Tuning a minibinder against a Planotetraspora CdiI protein

The starting design was an 82-residue helical minibinder, modelled against a CdiI immunity protein domain-containing protein from Planotetraspora. All structures and outcomes here were computed, so they are plausible predictions that no experiment has checked.

Target sequence: MRPTQAFPILDSVEEHVRLECMDEVVGREALRIMEEVLCVVQAAPHDTSWTAYESWEAAVADLRDHVERLRRDDLTRLSDLRLLFAPTASLQELAISNGWTGHYMSLAERFDGLSLG

Starting binder sequence: QRLKRMSLRDFMRFLRAALRRAKRFIRDFSPEEKREYKKRFKERMREYAERFGLSEEDKEEVEEEMDEFFEQMDRDDAYLNQ

Folding the sequences together gives this model.
């Protein structure tokens, strides 16, 4: 089979492969975003008073859990992750309270660009 | 709360991005849920404007931007439901 030819049958196969690669790419990008979030949260001040988290330690633990799940391709908490990135939710509050608002908005734009929904 | 000051230009960039994200987030909410979310969103943005040190004149511009955006959103919703 010559995969570089744009025939109808090859188009169908190429579409299936593209869908699988998109899922892998989306998962890797989500992981990179969350690793950056975890990094900046740990480097910035620890004010969680405007968030739903009971403490900075709880926030970090939750973020680590998301990162660990993404590393093993566990998407069972993906809806929770979408809620974390919801406008006016805890990640935005963390960023605003701790001085990384611009960085957060860049990460949020990247997150919204994923084919997660 | 001690937040560094933000220019109106930078706040508007943040606000417009947040509004676009909010529109997508509540797309499938009921009309009542949308109304309550818009109310809470505006309250939160007013708090941010205060915490970032915007002038009263600038806060009025923020209010106008939000009102215009949500009115357009309501028009878009009415069109899609026809």
């Amino acid at each position: 089979m010559r995969p570089t030819q744009a025939f109808p049958i090859l188009d169908s196969v190429e579409e299936h492969v593209r869908l699988e690669c998109m899922d892998e790419v989306v998962g890797r990008e989500a992981l990179r975003i969350m690793e950056e979030v975890l990094c900046v949260v740990q480097a910035a001040p620890h004010d969680t008073s405007w968030t739903a988290y009971e403490s900075w330690e709880a926030a970090v633990a939750d973020l680590r859990d998301h990162v660990e799940r993404l590393r093993r391709d566990d998407l069972t908490r993906l809806s929770d992750l979408r809620l974390l990135f919801a406008p006016t939710a805890s990640l935005q509050e963390l960023a605003i309270s701790n001085g990384w608002t611009g960085h957060y908005m860049s990460l949020a734009e990247r997150f919204d660009g994923l084919s997660l929904g | 709360q001690r937040l560094k000051r933000m220019s109106l230009r930078d706040f508007m960039r943040f606000l417009r991005a947040a509004l676009r994200r909010a529109k997508r987030f509540i797309r499938d909410f009921s009309p009542e849920e949308k109304r309550e979310y818009k109310k809470r969103f505006k309250e939160r943005m007013r708090e941010y404007a205060e915490r970032f040190g915007l002038s009263e004149e600038d806060k009025e511009e923020v209010e106008e931007e939000m009102d215009e955006f949500f009115e357009q959103m309501d028009r878009d919703d009415a069109y899609l439901n026809q």

Two binder helices made most of the contacts. On the first, Phe14 lay against the target's Gln92, Ile96, Thr101 and Met105, Arg21 paired with target Asp112, and Phe25 rested on the target loop at Ala86 and Pro87. The second ran past the target's Thr88, Glu93, Ile96 and Trp50. Each variant was made from the best design so far, called the reference, and compared with it.

1. The first change was arginine 40 to histidine, at a second-helix position with no steady target contact. The modelled interaction got stronger, and this variant became the reference. His40 packed against target Thr88 and hydrogen-bonded to it. A compact polar ring probably suited that small hydroxyl-bearing neighbor better than a long, flexible arginine did.

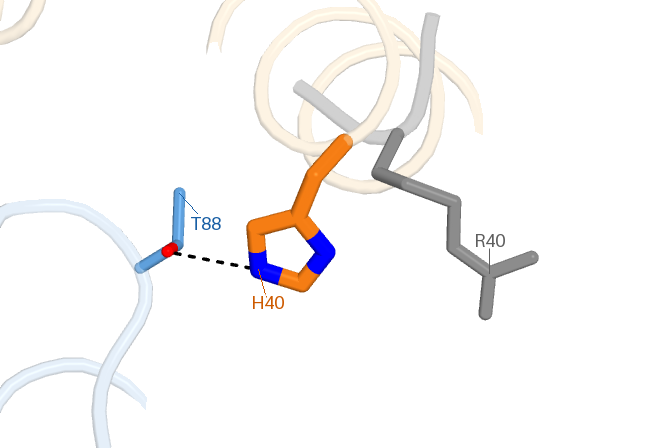
Arginine 40 to histidine beside target Thr88, with the old side chain gray, the new one orange and target residues blue. Throughout, dashed lines are the polar contacts of just the one model drawn; some don't hold up in repeat predictions, and the text doesn't count them.

2. Arginine 21 to isoleucine was paired with phenylalanine 25 to leucine. Besides its salt bridge to target Asp112, Arg21 had hydrogen-bonded to the target's Tyr104 and Phe85 backbone, while Phe25 had covered Ala86 and Pro87. The pair underperformed in silico and was dropped. Ile21 still packed there but could form none of those polar bonds, and Leu25 traded target Pro87 for Val13. Either loss could have mattered.

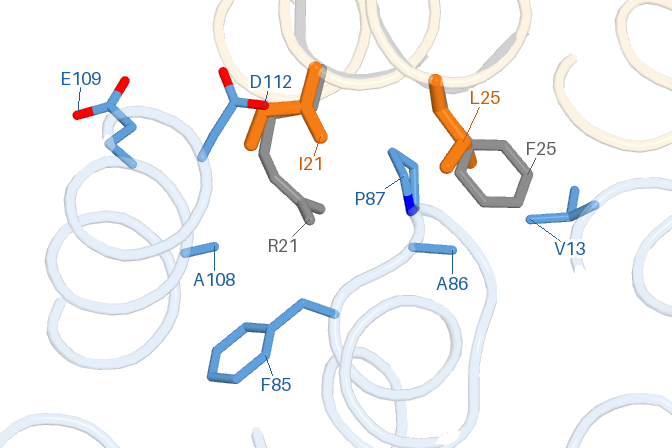
Arginine 21 to isoleucine and phenylalanine 25 to leucine, overlaid near target Phe85, Ala86, Pro87 and Asp112.

3. Next came tyrosine 37 to phenylalanine and arginine 44 to lysine. In the reference, Tyr37 had grazed target Pro87 and Thr88, and Arg44 had leaned on Thr88. This variant came out ahead in the prediction, and both changes were kept. Phe37 only brushed Pro87, whereas Lys44 held on to Thr88 and made a salt bridge with target Glu93. That charge pairing was a plausible reason, though neither change was tested alone.

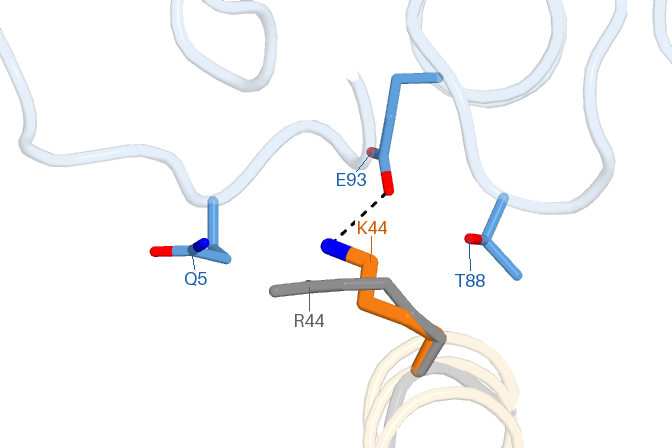
Arginine 44 to lysine, overlaid near target Thr88 and Glu93.

4. This variant combined glutamate 36 to alanine with glutamate 64 to lysine. Glu36 had skimmed target Leu10, and Glu64, on the third helix, had no lasting contact. The prediction was essentially unchanged, so the reference stayed. Neither new residue engaged the target, consistent with both lying outside the main interface.

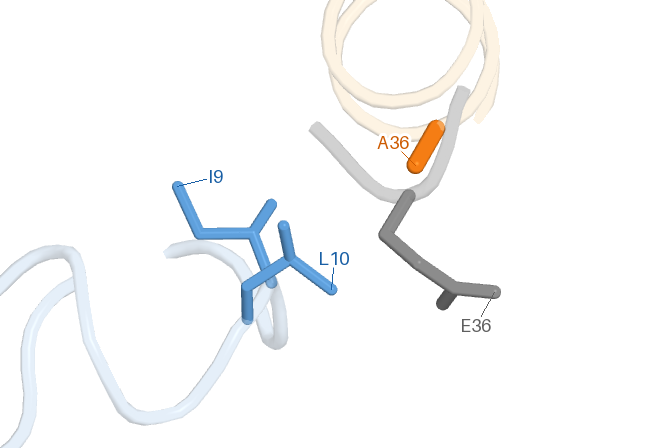
Glutamate 36 to alanine near target Ile9 and Leu10.

5. Phenylalanine 29 to methionine came with arginine 51 to alanine. Phe29, in a loop, had touched target Val13. Arg51 had packed on target Trp50, formed a salt bridge with Glu93 and hydrogen-bonded to Ser97. The calculation disfavored the variant, and it was set aside. The binder shifted, Met29 lost contact, and Ala51 kept only Trp50. Removing arginine's polar links may have loosened the second helix.

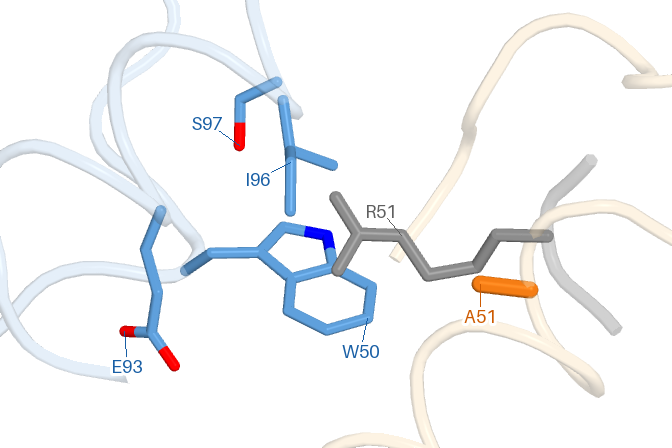
Arginine 51 to alanine beside target Trp50, Glu93 and Ser97.

6. The changes here were arginine 21 to asparagine and glutamate 47 to glutamine. Arg21 had linked the target's Phe85, Tyr104 and Asp112, and Glu47 had rested on target Trp50, near the like charge of Glu93. The result was expected to be a much weaker binder and was discarded. Asn21 hardly reached Pro87 and Asp112, and Gln47 only grazed Trp50. As with isoleucine, position 21 had lost length and positive charge, the likeliest cost.

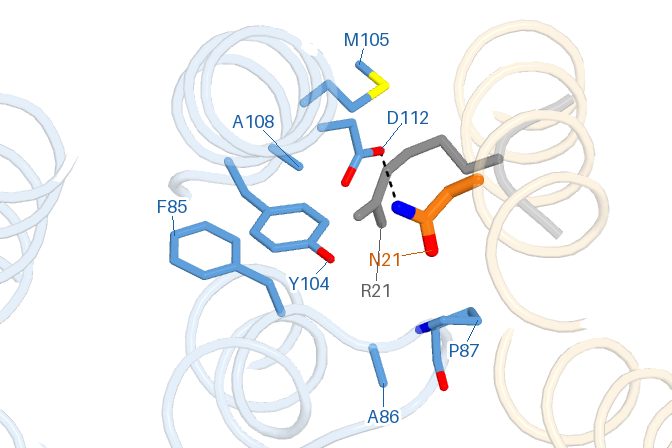
Arginine 21 to asparagine among target Phe85, Pro87, Tyr104 and Asp112.

7. Glutamate 36 to alanine was then tried alone, at the residue that lightly touched target Leu10. It came out level with the reference and was not kept. Ala36 made no steady contact, so that touch apparently contributed little. Read alongside variant 4, this suggested that Lys64 was roughly neutral too.

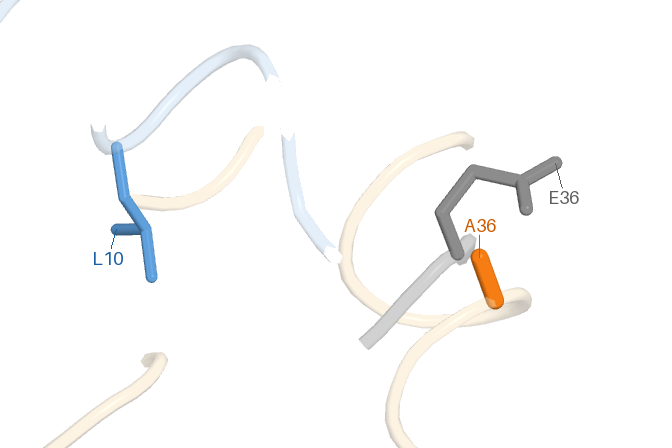
Glutamate 36 to alanine beside target Leu10.

8. Phenylalanine 25 to methionine was joined by serine 30 to tyrosine. Phe25 had lain on target Ala86 and Pro87, while Ser30, in a loop, had no regular partner. The modelled interaction got weaker, and the reference stood. Met25 reached the same residues and Tyr30 found none, so the contacts did not explain the decline.

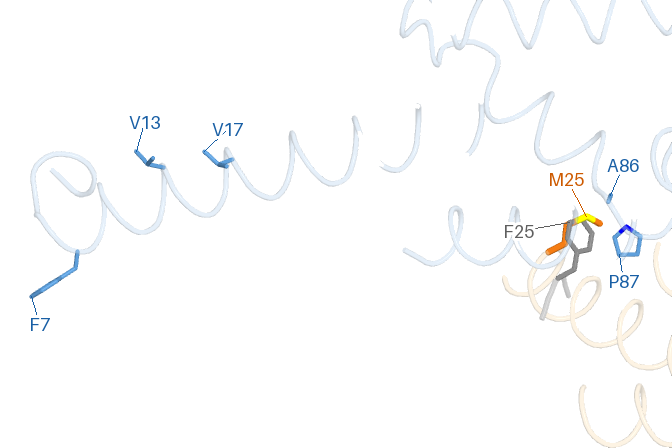
Phenylalanine 25 to methionine near target Ala86 and Pro87.

9. Tyrosine 48 to tryptophan was combined with glutamate 64 to lysine. Tyr48 had packed on target Glu93 and Ile96 and hydrogen-bonded to Glu93; Glu64 had been out of contact. The variant outperformed the reference in silico and replaced it. Trp48 preserved those interactions and extended to target Thr88 and Gln92, although the binder's Arg21 lost its bond to target Tyr104. Since Lys64 touched nothing and had seemed neutral, the wider coverage probably helped in this setting.

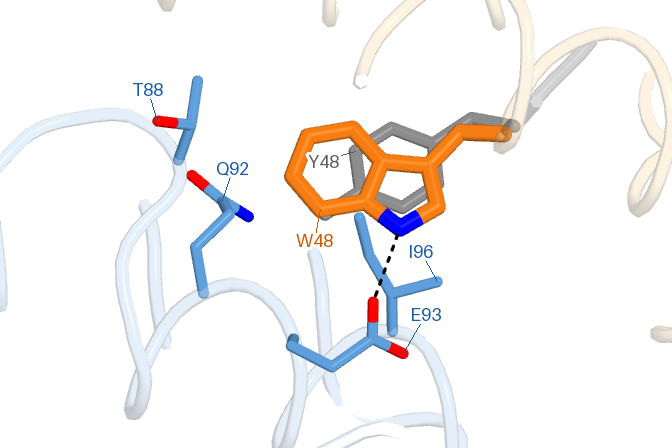
Tyrosine 48 to tryptophan among target Thr88, Gln92, Glu93 and Ile96.

10. This variant brought together phenylalanine 14 to tryptophan, alanine 22 to asparagine and arginine 51 to lysine. Phe14 had occupied the target patch around Ile96 and Met105, Ala22 had sat against target Pro87, and Arg51 had joined target Trp50, Glu93 and Ser97. It fell far behind in the prediction and was dropped. The model could not place the binder reliably, leaving no new contacts to interpret. Crowding at position 14 or 22 was one possible cause.

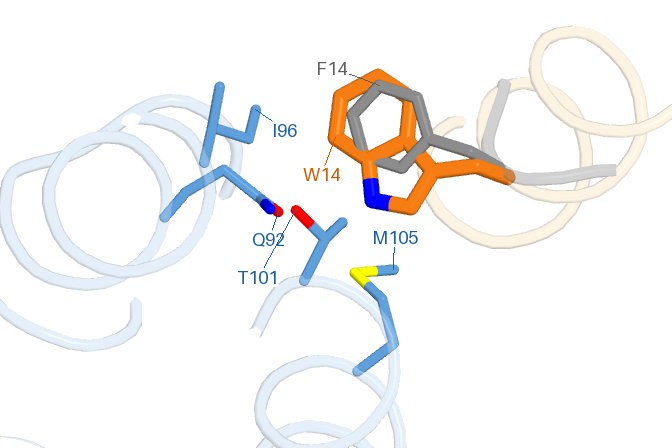
Phenylalanine 14 to tryptophan, laid onto the earlier pose near target Gln92, Ile96, Thr101 and Met105.

11. Leucine 3 to alanine accompanied phenylalanine 25 to leucine and tryptophan 48 to tyrosine. Leu3, near the binder's N-terminus, had touched target Ile96 and Ser97, Phe25 had covered Ala86 and Pro87, and Trp48 had spanned Thr88 to Ile96. The calculation strongly disfavored the combination, which went no further. The binder moved, Ala3 lost contact, Leu25 only brushed the target loop, and Tyr48 gave up Thr88 and Gln92. Thinner packing in several places probably added up.

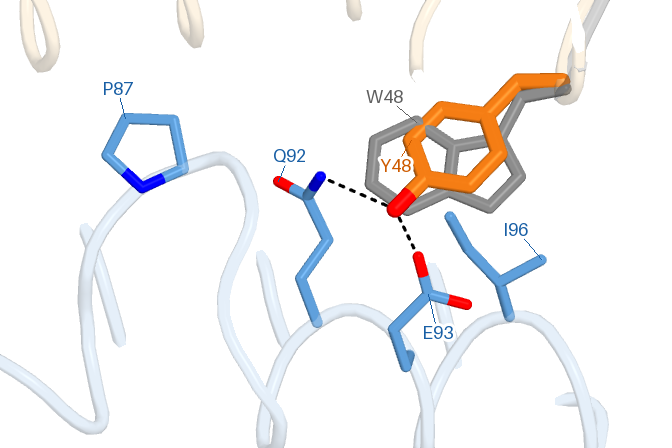
Tryptophan 48 to tyrosine, overlaid near target Gln92, Glu93 and Ile96.

12. The next changes were alanine 18 to methionine, methionine 45 to histidine and tryptophan 48 to aspartate. Ala18 and Met45 had only grazed target Met105 and Thr88, respectively, while Trp48 had covered Thr88, Gln92, Glu93 and Ile96. This variant was expected to be a stronger binder and became the reference. Met18 packed on target Gln92 and Tyr104, His45 hydrogen-bonded to Gln92, and the binder's Arg21 regained its Tyr104 bond. Asp48 still touched Ile96 but put a negative charge beside Glu93, normally a liability. The gains may have outweighed that cost, but no change was isolated.

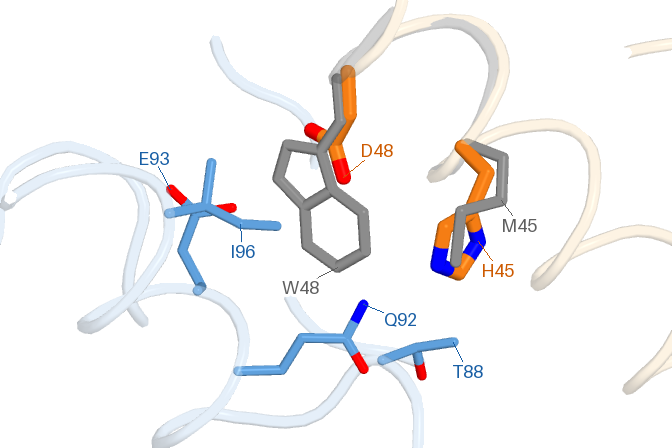
Tryptophan 48 to aspartate and methionine 45 to histidine, overlaid near target Thr88, Gln92, Glu93 and Ile96.

13. Phenylalanine 14 to tyrosine was tested with arginine 51 to tyrosine. Phe14 had packed on target Gln92, Ile96, Thr101 and Met105, and Arg51 had engaged Trp50, Glu93 and Ser97. The modelled interaction got much weaker, so neither was kept. Tyr14 retained its packing and added a hydrogen bond to Gln92, but Tyr51 exchanged all of arginine's partners for Ile96. That exchange was the more visible loss, though the hydroxyl at 14 may also have fitted poorly.

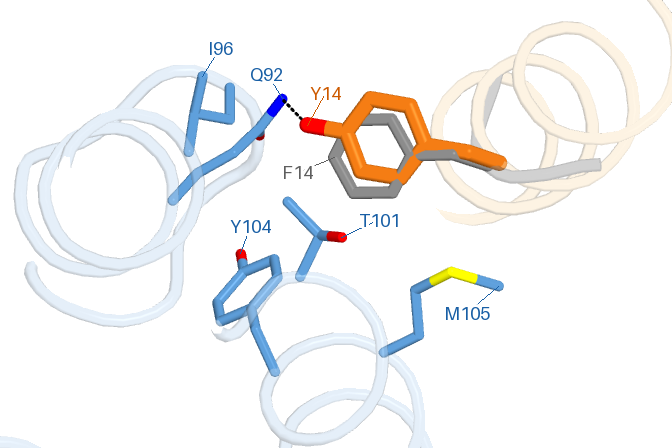
Phenylalanine 14 to tyrosine among target Gln92, Ile96, Thr101 and Met105.

14. Phenylalanine 14 to leucine was a lone change, at the ring that reached from target Gln92 to Met105. It underperformed in silico, leaving the reference in place. Leu14 kept target Thr101 and Met105 but no longer met Gln92 or Ile96. Although it was hydrophobic, leucine seemed too small to cover the whole patch.

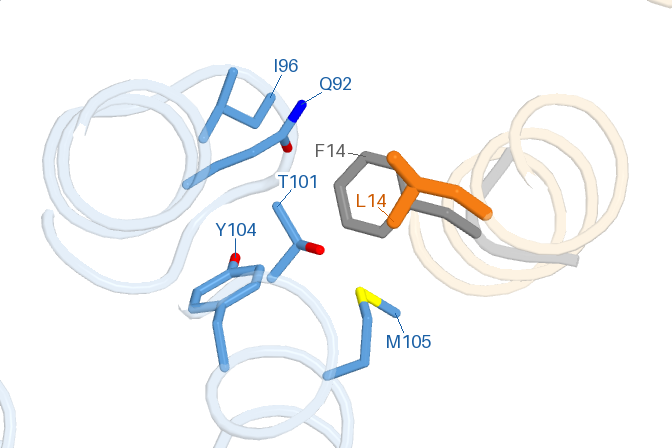
Phenylalanine 14 to leucine near target Gln92, Ile96, Thr101 and Met105.

15. Phenylalanine 29 to tryptophan and glutamate 33 to histidine were combined with phenylalanine 41 to glutamate. Of the old residues, only Phe41 had a steady contact in this reference, with target Thr88. The variant came out far behind in the prediction and was discarded. Trp29 and His33 stayed off the target, Glu41 scarcely touched Thr88, and the binder's Phe14, Met18 and Phe37 all lost packing. Putting a charge in place of the ring may have unsettled its surroundings.

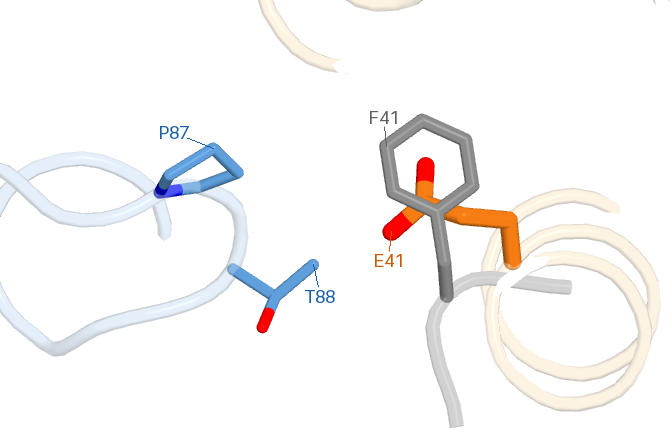
Phenylalanine 41 to glutamate beside target Pro87 and Thr88.

16. Phenylalanine 25 to tyrosine was paired with arginine 51 to leucine. Phe25 had rested on target Ala86 and Pro87, and Arg51 had connected target Trp50, Glu93 and Ser97. The pair was heavily disfavored by the calculation and was not adopted. Tyr25 kept the same contacts, but Leu51 held only Trp50, and the binder's Leu3 came away from Ile96 and Ser97. The missing polar links at 51 were again a likely cause.

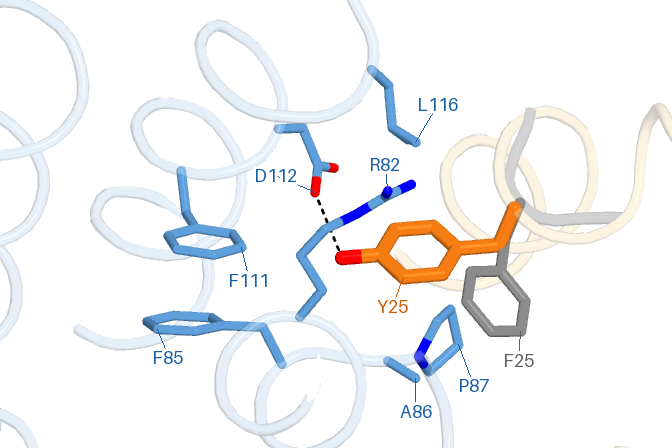
Phenylalanine 25 to tyrosine near target Phe85, Ala86, Pro87 and Asp112.

The best design overall was variant 12, which had a confidently modelled interface and was expected to be a much stronger binder than the start. It carried Met18, Phe37, His40, Lys44, His45, Asp48 and Lys64.

Final binder sequence: QRLKRMSLRDFMRFLRAMLRRAKRFIRDFSPEEKREFKKHFKEKHREDAERFGLSEEDKEEVEKEMDEFFEQMDRDDAYLNQ

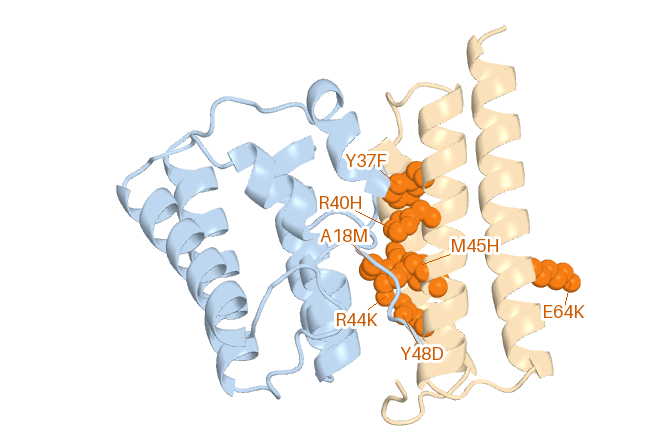
The final complex, with the target pale blue, the binder pale orange and the side chains that differ from the start as orange spheres.

For this target, the predictions favored nonpolar packing flanked by long, positively charged side chains. On the binder's first helix, that meant phenylalanine at 14 for the target's Ile96 and Met105 patch, arginine at 21 for Asp112, Tyr104 and the Phe85 backbone, and phenylalanine at 25 for Ala86 and Pro87. On the second, it meant histidine at 40 and phenylalanine at 41 against target Thr88, lysine at 44 for Glu93, and arginine at 51 for Trp50, Glu93 and Ser97. Met18 and His45 around target Gln92 were favored as part of a group, and position 48 accepted very different side chains depending on its neighbors.

The predictions argued against shrinking Phe14, replacing either Arg21 or Arg51, exchanging Phe25, or putting an acid at 41. Only the Phe14 case was tested alone, so the other warnings rest on combined changes. The changes tried at 36 and 64, away from the main interface, appeared to matter little.